A proline at the start of a helix sat in the middle of the site studied here, on an SCP domain-containing protein from Paracoccus. The binder was a single-domain antibody, or nanobody. All structures and effects on binding were computed, and none was tested by experiment.

Target sequence: MVLGAFLGFLAAPALADEGARISTKSVSGNAVRSGTVTCYQTSMRENEAAVRATNATRQARGLSPLKPNPDLAAAAARHACDMAKRGVMSHNGSKSKGPMQRLKKEGYRPSIAAENIAAGPWGQDRVLVEWARSSGHLANILIPQVRHYGIGKAVGADGKTVYWAAVYSAPR

Starting nanobody: DVQLVESGGGLVQPGGSLRLSCAASESTFSTNVWAWYRQGPGEQRELVAVINSNGYTWYADSVKGRFTISRDNAKNMVYLLMSNLRPEDTAVYYCNRVDAKPWGQGTQVTVSS

Predicted complex (target, then binder):
Amino acid sequence: MVLGAFLGFLAAPALADEGARISTKSVSGNAVRSGTVTCYQTSMRENEAAVRATNATRQARGLSPLKPNPDLAAAAARHACDMAKRGVMSHNGSKSKGPMQRLKKEGYRPSIAAENIAAGPWGQDRVLVEWARSSGHLANILIPQVRHYGIGKAVGADGKTVYWAAVYSAPR
Amino acid sequence: DVQLVESGGGLVQPGGSLRLSCAASESTFSTNVWAWYRQGPGEQRELVAVINSNGYTWYADSVKGRFTISRDNAKNMVYLLMSNLRPEDTAVYYCNRVDAKPWGQGTQVTVSS
């Protein structure tokens, strides 16, 4: 990838022992941010739009559609906010080791959890396209067992980098 | 074994306000995600507002900024404060856990000029 586009794209996720969990880590990871971070609560409409795009990909493979879920959306929003505050791309949070722990903190009882993350100067539609084009991120989208979806975003201290998290899960 | 009793509906003029209440006999009330739905004449039931166990809320675009969902875990109550009501808000309103059955009887809200 070219340097500018490469800094805006996520690395391929890694698998975890709690089922098919895929993670991504940015190679720009130790950046120190200054200024004010903006954290958002992504709306029902934003989550419905994101899940609709995600379900188009799943439907093409004969998989069951996902439903937007407020616990997953809350977990995703908090993690995007945490990444933006730290200026790093990681599935590890400042107080969590991954999406599974973040979901449990929301009161969700996950049987499986996976997460896609992104950072760059992009809106939601673009991020969803880029995740579907990346084999590692697509693997999370295509997990047959997941039932629920949530997406979150936050803007970093530079006012330009948007941090995204999407969480895929199913209840026990 | 869940019982859902919605109340607080009634006839109101456009621009008016109502507060709906939902009493839920649910042993796991505090850990559930609660929602209000509504069904207008000839329409499918639609999701209106959601609140998770930590107080995170979602709203349908049609009610965002006008309606407020809340919960009282000590009383096993879910509320919907509706303000600036419009004729298109006329519906039977139902509470439930998200994606759950059975339904209660609901409470009728009628907004007419």
């Amino acid at each position: 990838m070219v340097l500018g586009a490469f800094l805006g794209f996520l690395a391929a996720p890694a698998l975890a022992d709690e089922g098919a969990r895929i993670s991504t880590k940015s190679v720009s990871g130790n950046a120190v941010r200054s200024g004010t971070v903006t954290c958002y609560q992504t709306s029902m409409r934003e989550n419905e739009a994101a899940v609709r795009a995600t379900n188009a990909t799943r439907q093409a493979r004969g998989l069951s559609p996902l439903k937007p879920n407020p616990d997953l959306a809350a977990a995703a929003a908090r993690h995007a906010c945490d990444m933006a505050k730290r200026g790093v791309m990681s599935h590890n949070g400042s107080k969590s080791k991954g999406p599974m722990q973040r979901l449990k903190k929301e009161g969700y009882r996950p049987s499986i959890a996976a997460e896609n993350i992104a950072a760059g100067p992009w809106g939601q539609d673009r991020v969803l396209v880029e995740w579907a084009r990346s084999s590692g991120h697509l693997a999370n989208i295509l997990i047959p067992q997941v039932r629920h979806y949530g997406i979150g975003k936050a803007v970093g201290a530079d006012g330009k980098t948007v941090y995204w998290a999407a969480v895929y899960s199913a209840p026990r | 074994d869940v019982q859902l009793v919605e109340s607080g509906g009634g006839l109101v003029q456009p621009g008016g306000s109502l507060r709906l209440s939902c009493a839920a006999s649910e042993s796991t009330f505090s850990t559930n995600v609660w929602a209000w739905y509504r069904q207008g004449p000839g329409e499918q039931r639609e999701l209106v507002a959601v609140i998770n166990s930590n107080g995170y809320t979602w709203y349908a675009d049609s009610v965002k900024g006008r309606f407020t969902i809340s919960r009282d875990n000590a009383k096993n109550m879910v509320y919907l404060l509706m303000s600036n009501l419009r004729p298109e808000d006329t519906a039977v309103y139902y509470c439930n856990r998200v994606d759950a059955k059975p339904w209660g009887q609901g409470t009728q809200v009628t907004v007419s000029s």

Residues were numbered sequentially along each chain, not by an antibody scheme. The target's central Pro70 was followed along its helix by Asp71, Ala73, Ala74 and Arg78. Around it lay the Gln41–Ser43 and Lys67–Asn69 loops and helical segments bearing Met44, Arg45, Asn47, Lys105 and Glu106. The starting binder met this surface mainly through CDR2, its second binding loop. Each variant carried one swap and was compared with the template, the best design up to that point.

## Tyrosine at position 58

The first variant had tyrosine in place of Trp58 in CDR2. The tryptophan had hydrogen-bonded to the backbone of target Thr42 and lain against Ser43, Met44, Asn47, Pro68, Asn69, Pro70 and Ala73.

Predicted affinity decreased relative to the template, which was retained. The variant could not be placed reliably on the target. A single ring probably could not fill the space occupied by tryptophan's fused pair.

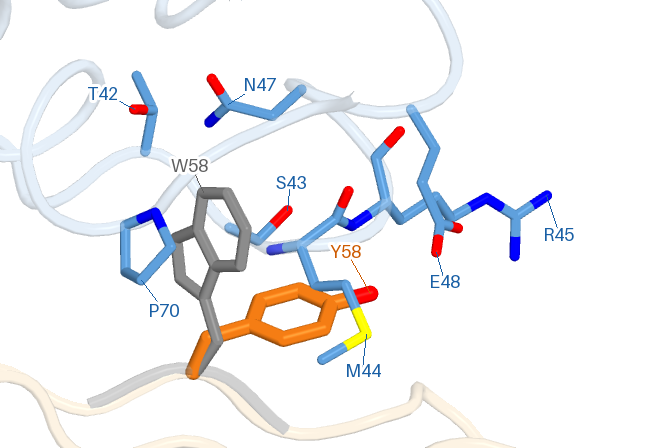
Tyrosine (orange) in place of Trp58 (gray), overlaid on the template's pose near target Thr42, Met44, Asn47 and Pro70 (blue). Each close-up shows one of several predicted models, with close polar atoms joined by dashes; the discussion ignores those that don't recur across predictions.

## Serine at position 54

Serine was tried in place of Asn54, a CDR2 residue that had hydrogen-bonded to target Glu106 and the backbone of Lys105.

Once serine was introduced, the nanobody became a tighter binder in the model, and this variant became the template. Ser54 hydrogen-bonded to target Arg78 and Glu106. A smaller residue may have fitted more easily between these charged side chains.

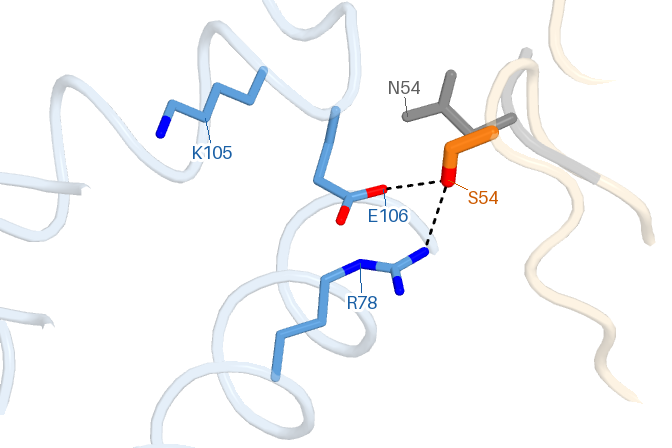
Serine in place of Asn54, with target Arg78, Lys105 and Glu106.

## Leucine at position 56

This variant carried leucine in place of Tyr56 in CDR2. The tyrosine had rested against target Gln41, Ala73 and Ala74 and hydrogen-bonded to Thr42.

It was predicted to underperform the template and was set aside. Leu56 reached only Gln41 and Ala74, while binder Asn52 lost its bond to target Glu106 and Ser54 lost both of its bonds. In this template, removing the ring appeared to loosen neighboring parts of the loop.

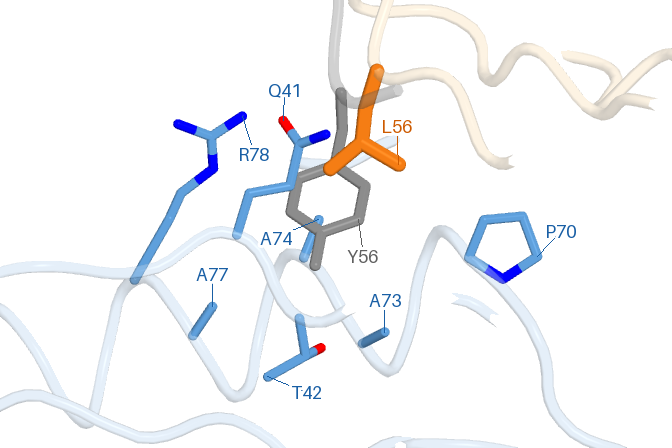
Leucine in place of Tyr56, with target Gln41, Thr42, Ala73 and Ala74.

## Serine at position 99

In CDR3, serine was put in place of Asp99, which had formed a salt bridge with target Lys67.

The variant emerged as probably far looser than the template in the predictions and was dropped. No dependable binding pose was found. Removing the negative charge beside the lysine was a plausible cause.

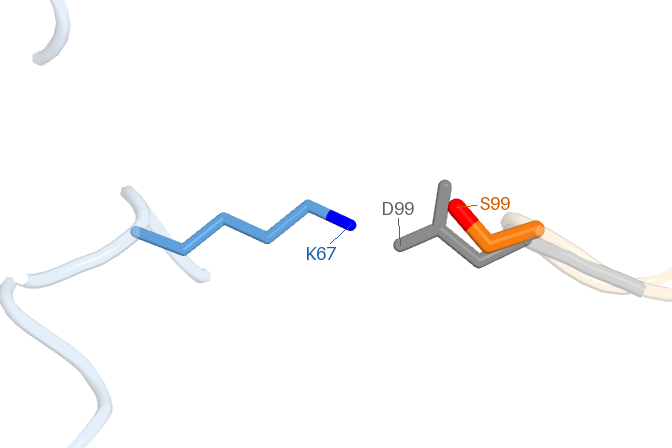
Serine in place of Asp99, overlaid on the template's pose beside target Lys67.

## Isoleucine at position 52

Isoleucine was tested in place of Asn52, the CDR2 residue that hydrogen-bonded to target Asp71 and Glu106.

The swap made predicted binding much weaker and was not kept. The model gave no clear placement for the binder. Isoleucine's side chain cannot donate hydrogen bonds, so it probably left the acidic groups without a partner.

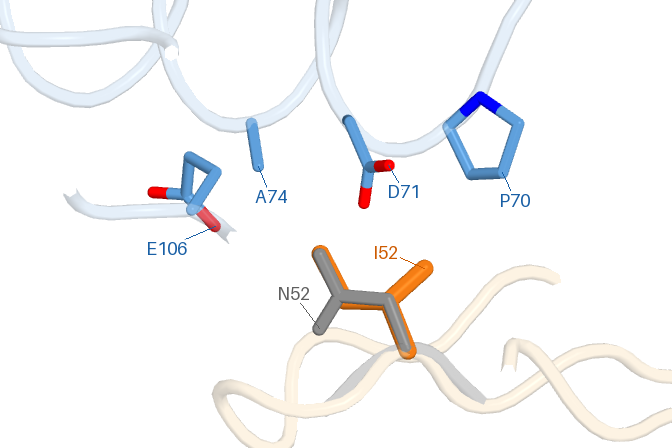
Isoleucine in place of Asn52, overlaid on the template's pose near target Pro70, Asp71 and Glu106.

## Glutamate at position 56

Glutamate was introduced in place of Tyr56, whose contacts were target Gln41, Thr42, Ala73 and Ala74.

Computed affinity fell sharply relative to the template, which stayed unchanged. How the variant would sit on the target was uncertain. A charged group was probably ill suited to the nonpolar surface of the two alanines.

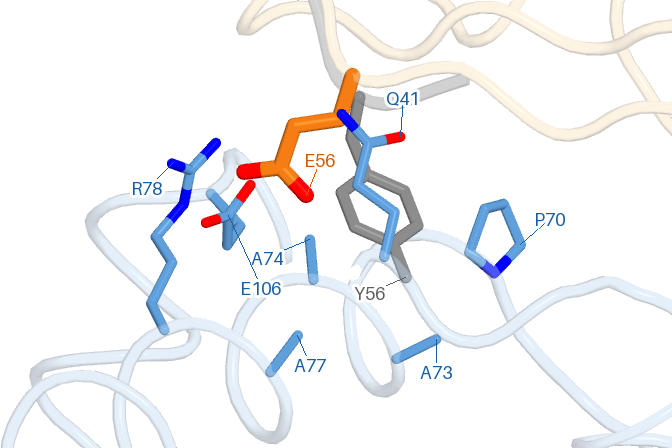
Glutamate in place of Tyr56, overlaid on the template's pose near target Gln41, Ala73 and Ala74.

## Alanine at position 52

Another variant had alanine in place of Asn52, the hydrogen-bond partner of target Asp71 and Glu106.

With alanine there, the nanobody became a far weaker binder by prediction, and the swap was discarded. No convincing complex was obtained. Since both a small and a bulky nonpolar residue fared badly, the missing amide was a likelier explanation than crowding.

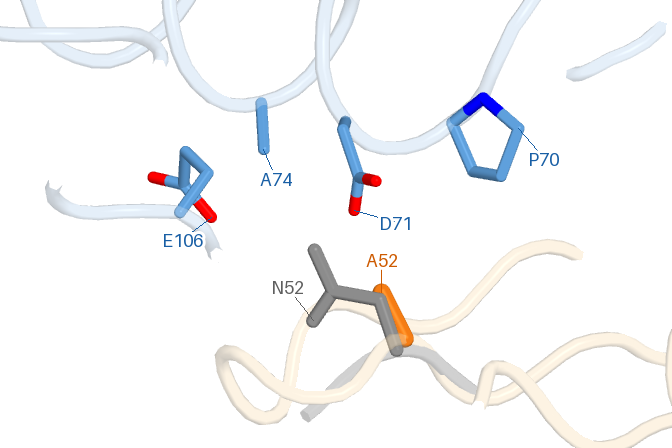
Alanine in place of Asn52, overlaid on the template's pose near target Asp71 and Glu106.

## Threonine at position 56

Threonine was tried in place of Tyr56, which spanned target Gln41, Thr42, Ala73 and Ala74.

This variant stood far below the template in predicted binding and was not carried forward. Its position on the target could not be established. Threonine offered a hydroxyl, as tyrosine did, but was probably too short to cover the helix surface.

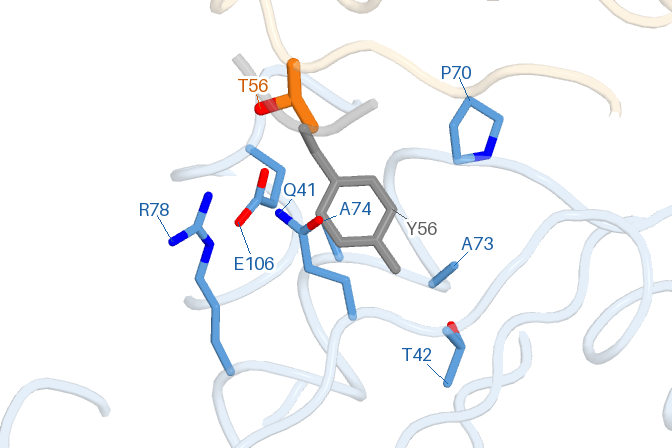
Threonine in place of Tyr56, with target Gln41, Thr42, Ala73 and Ala74.

## Leucine at position 98

Leucine was put in place of Val98, a CDR3 residue with no consistent target contact.

The model marked this variant as probably tighter, and it became the template. Leu98 reached target Pro70, and binder Tyr56 also came to rest against that proline. The extra carbon likely extended the nonpolar cover over its ring.

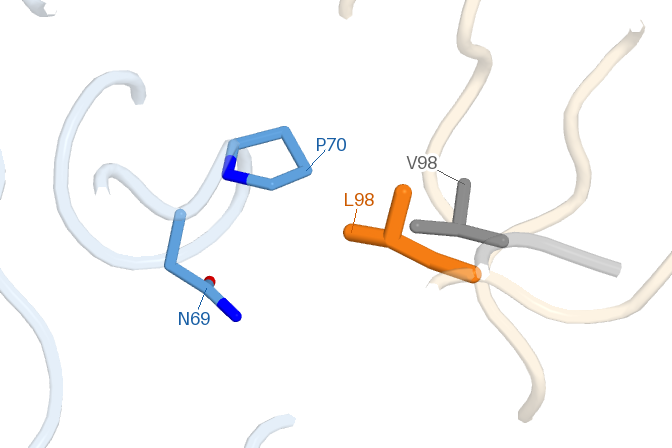
Leucine in place of Val98, with target Asn69 and Pro70.

## Serine at position 32

In CDR1, serine was tested in place of Asn32, which made no lasting contact with the target.

The swap made little difference to predicted binding, so asparagine was retained. Ser32 also stayed clear of the target, consistent with a position outside the interface.

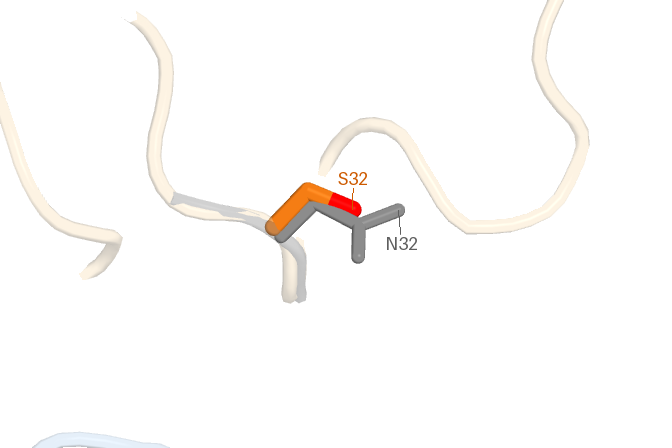
Serine in place of Asn32, with no target residue near enough to be drawn.

## Glycine at position 54

This variant had glycine in place of Ser54, which had hydrogen-bonded to target Arg78 and Glu106.

Predicted affinity roughly matched that of the template, and serine stayed. Gly54 made no stable contact, and the salt bridge from binder Asp99 to target Lys67 also disappeared. The contacts did not explain this tolerance, which suggested that serine's earlier advantage owed little to its hydrogen bonds.

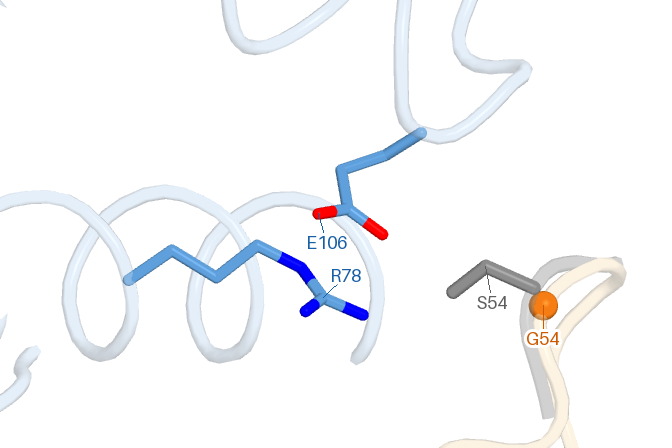
Glycine in place of Ser54, with target Arg78 and Glu106.

## Leucine at position 56 with Leu98

Leucine in place of Tyr56 was examined again, now in the template containing Leu98. Here the tyrosine had touched target Gln41, Pro70, Ala73 and Ala74 and bonded to the Thr42 backbone.

Once leucine was introduced, the nanobody became a tighter binder in the model, and the variant was adopted as the template. Leu56 touched only Gln41, and binder Asp99 now lay against target Lys67. Binder Asn52 and Ser53 lost their bonds to target Glu106, and Ser54 lost its bond to Arg78. These changes did not account for the gain. The two leucine variants differed only at position 98, so Leu98's cover of Pro70 may have made the tyrosine ring dispensable.

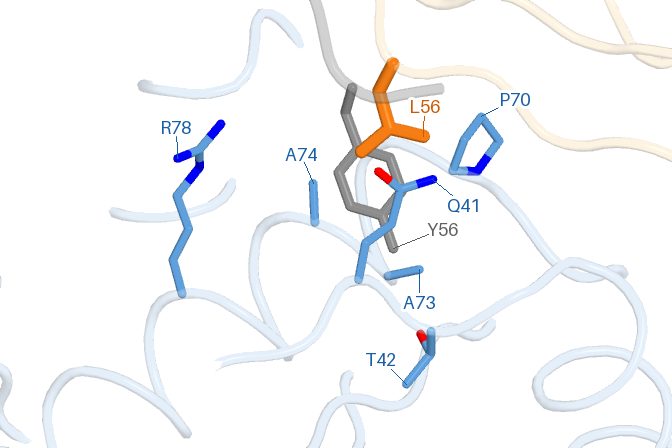
Leucine in place of Tyr56 in the Leu98 template, with target Gln41, Pro70, Ala73 and Ala74.

## Arginine at position 54

Arginine was tried in place of Ser54, which by then had no persistent target contact.

The variant was predicted to outperform the template and replaced it. Arg54 lay along target Glu106, formed a salt bridge with it and hydrogen-bonded to the Lys105 backbone. These interactions apparently outweighed any repulsion from the nearby positive charge of target Arg78.

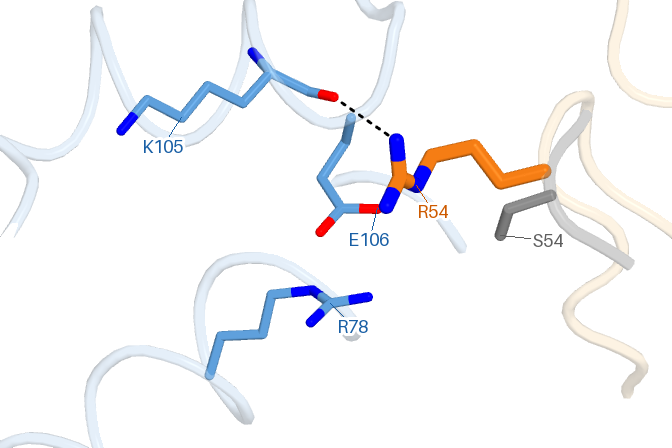
Arginine in place of Ser54, with target Arg78, Lys105 and Glu106.

## Arginine at position 99

Arginine was put in place of Asp99, which rested against target Lys67.

The predictions marked it as probably much looser than the template, and it was rejected. The binder shifted on the target, Arg99 found no stable partner, and binder Val33 lost contact with target Pro70. Reversing the charge beside Lys67 probably disfavored the original arrangement.

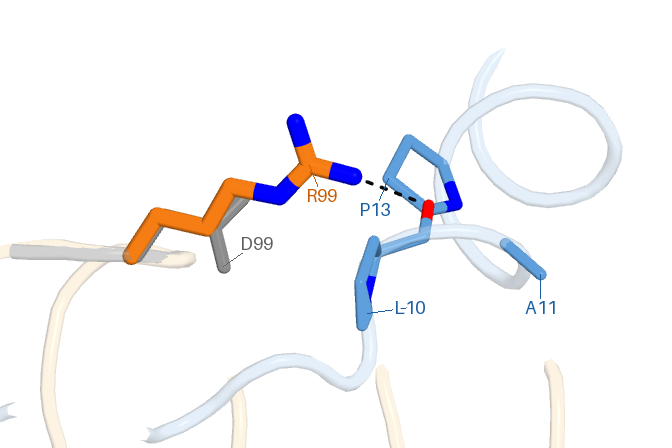
Arginine in place of Asp99, with the earlier binder overlaid on the new pose near target Leu10, Ala11 and Pro13.

## Phenylalanine at position 56

Phenylalanine was tested in place of Leu56, which in the current template touched target Gln41 and Ala74.

The swap left predicted binding about the same, so leucine remained. Phe56 added contacts with target Pro70 and Ala73. Binder Asn52 and Ser53 regained their bonds to target Glu106, and Arg54 met Arg78, but Asp99 lost contact with Lys67. The broader interface brought no clear benefit, suggesting that either large nonpolar side chain sufficed.

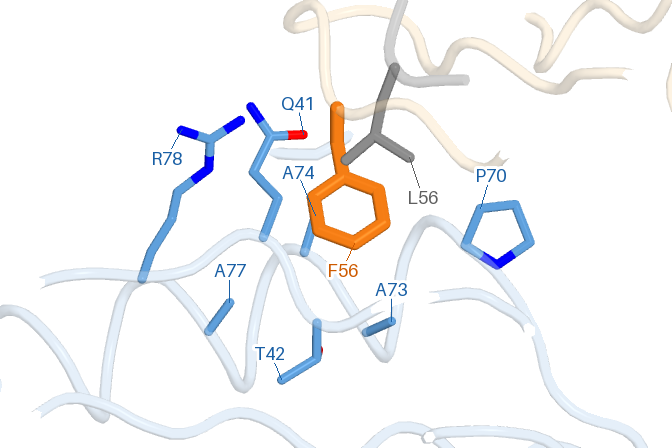
Phenylalanine in place of Leu56, with target Gln41, Pro70, Ala73 and Ala74.

## Proline at position 99

This variant carried proline in place of Asp99, the neighbor of target Lys67.

Predicted affinity decreased greatly relative to the template, which was kept. No trustworthy pose emerged. Like serine and arginine, proline removed the negative charge, and its rigid ring may also have distorted CDR3.

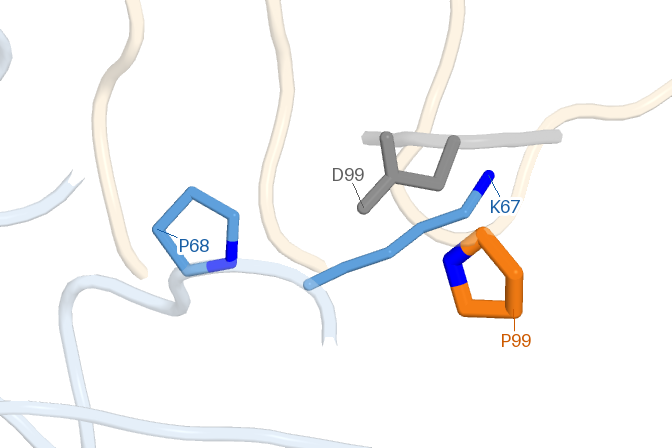
Proline in place of Asp99, overlaid on the template's pose near target Lys67 and Pro68.

## Overall design and the target's preferences

The best design had arginine in place of Asn54, leucine in place of Tyr56 and leucine in place of Val98. It was predicted to bind far better than the starting nanobody, and its interface was modeled with confidence.

Final sequence: DVQLVESGGGLVQPGGSLRLSCAASESTFSTNVWAWYRQGPGEQRELVAVINSRGLTWYADSVKGRFTISRDNAKNMVYLLMSNLRPEDTAVYYCNRLDAKPWGQGTQVTVSS

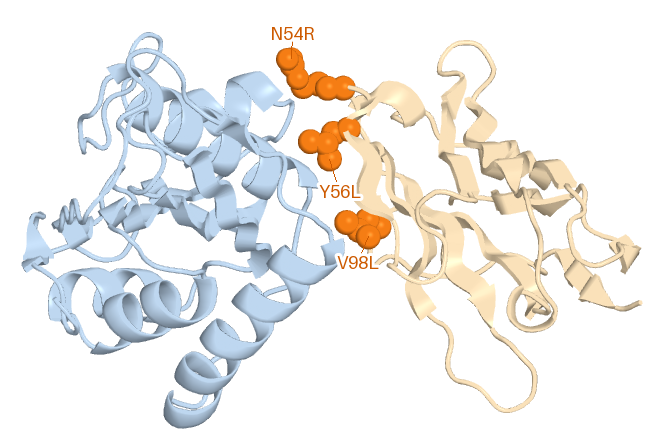
The final complex, with the target in pale blue, the binder in pale orange and the side chains that differ from the start as orange spheres.

The predictions favored a nonpolar enclosure around target Pro70, supplied by binder Val33, Val50, Trp58 and Leu98. Trp58 had the broadest reach, and tyrosine did not replace it adequately. Position 56, beside target Gln41 and Ala74, suited a large hydrophobic residue, with leucine overtaking tyrosine only when Leu98 was present.

Around this core, the models favored Asn52 as a hydrogen-bond donor to target Asp71, Arg54 opposite target Glu106, and Asp99 beside target Lys67, even where that last salt bridge was not maintained. In the binder's framework, Leu47 covered target Met44 and Asp61 paired with target Arg45, although neither was varied. The predictions argued most strongly against nonpolar residues at position 52, short polar or acidic residues at position 56, and loss of the aspartate at position 99.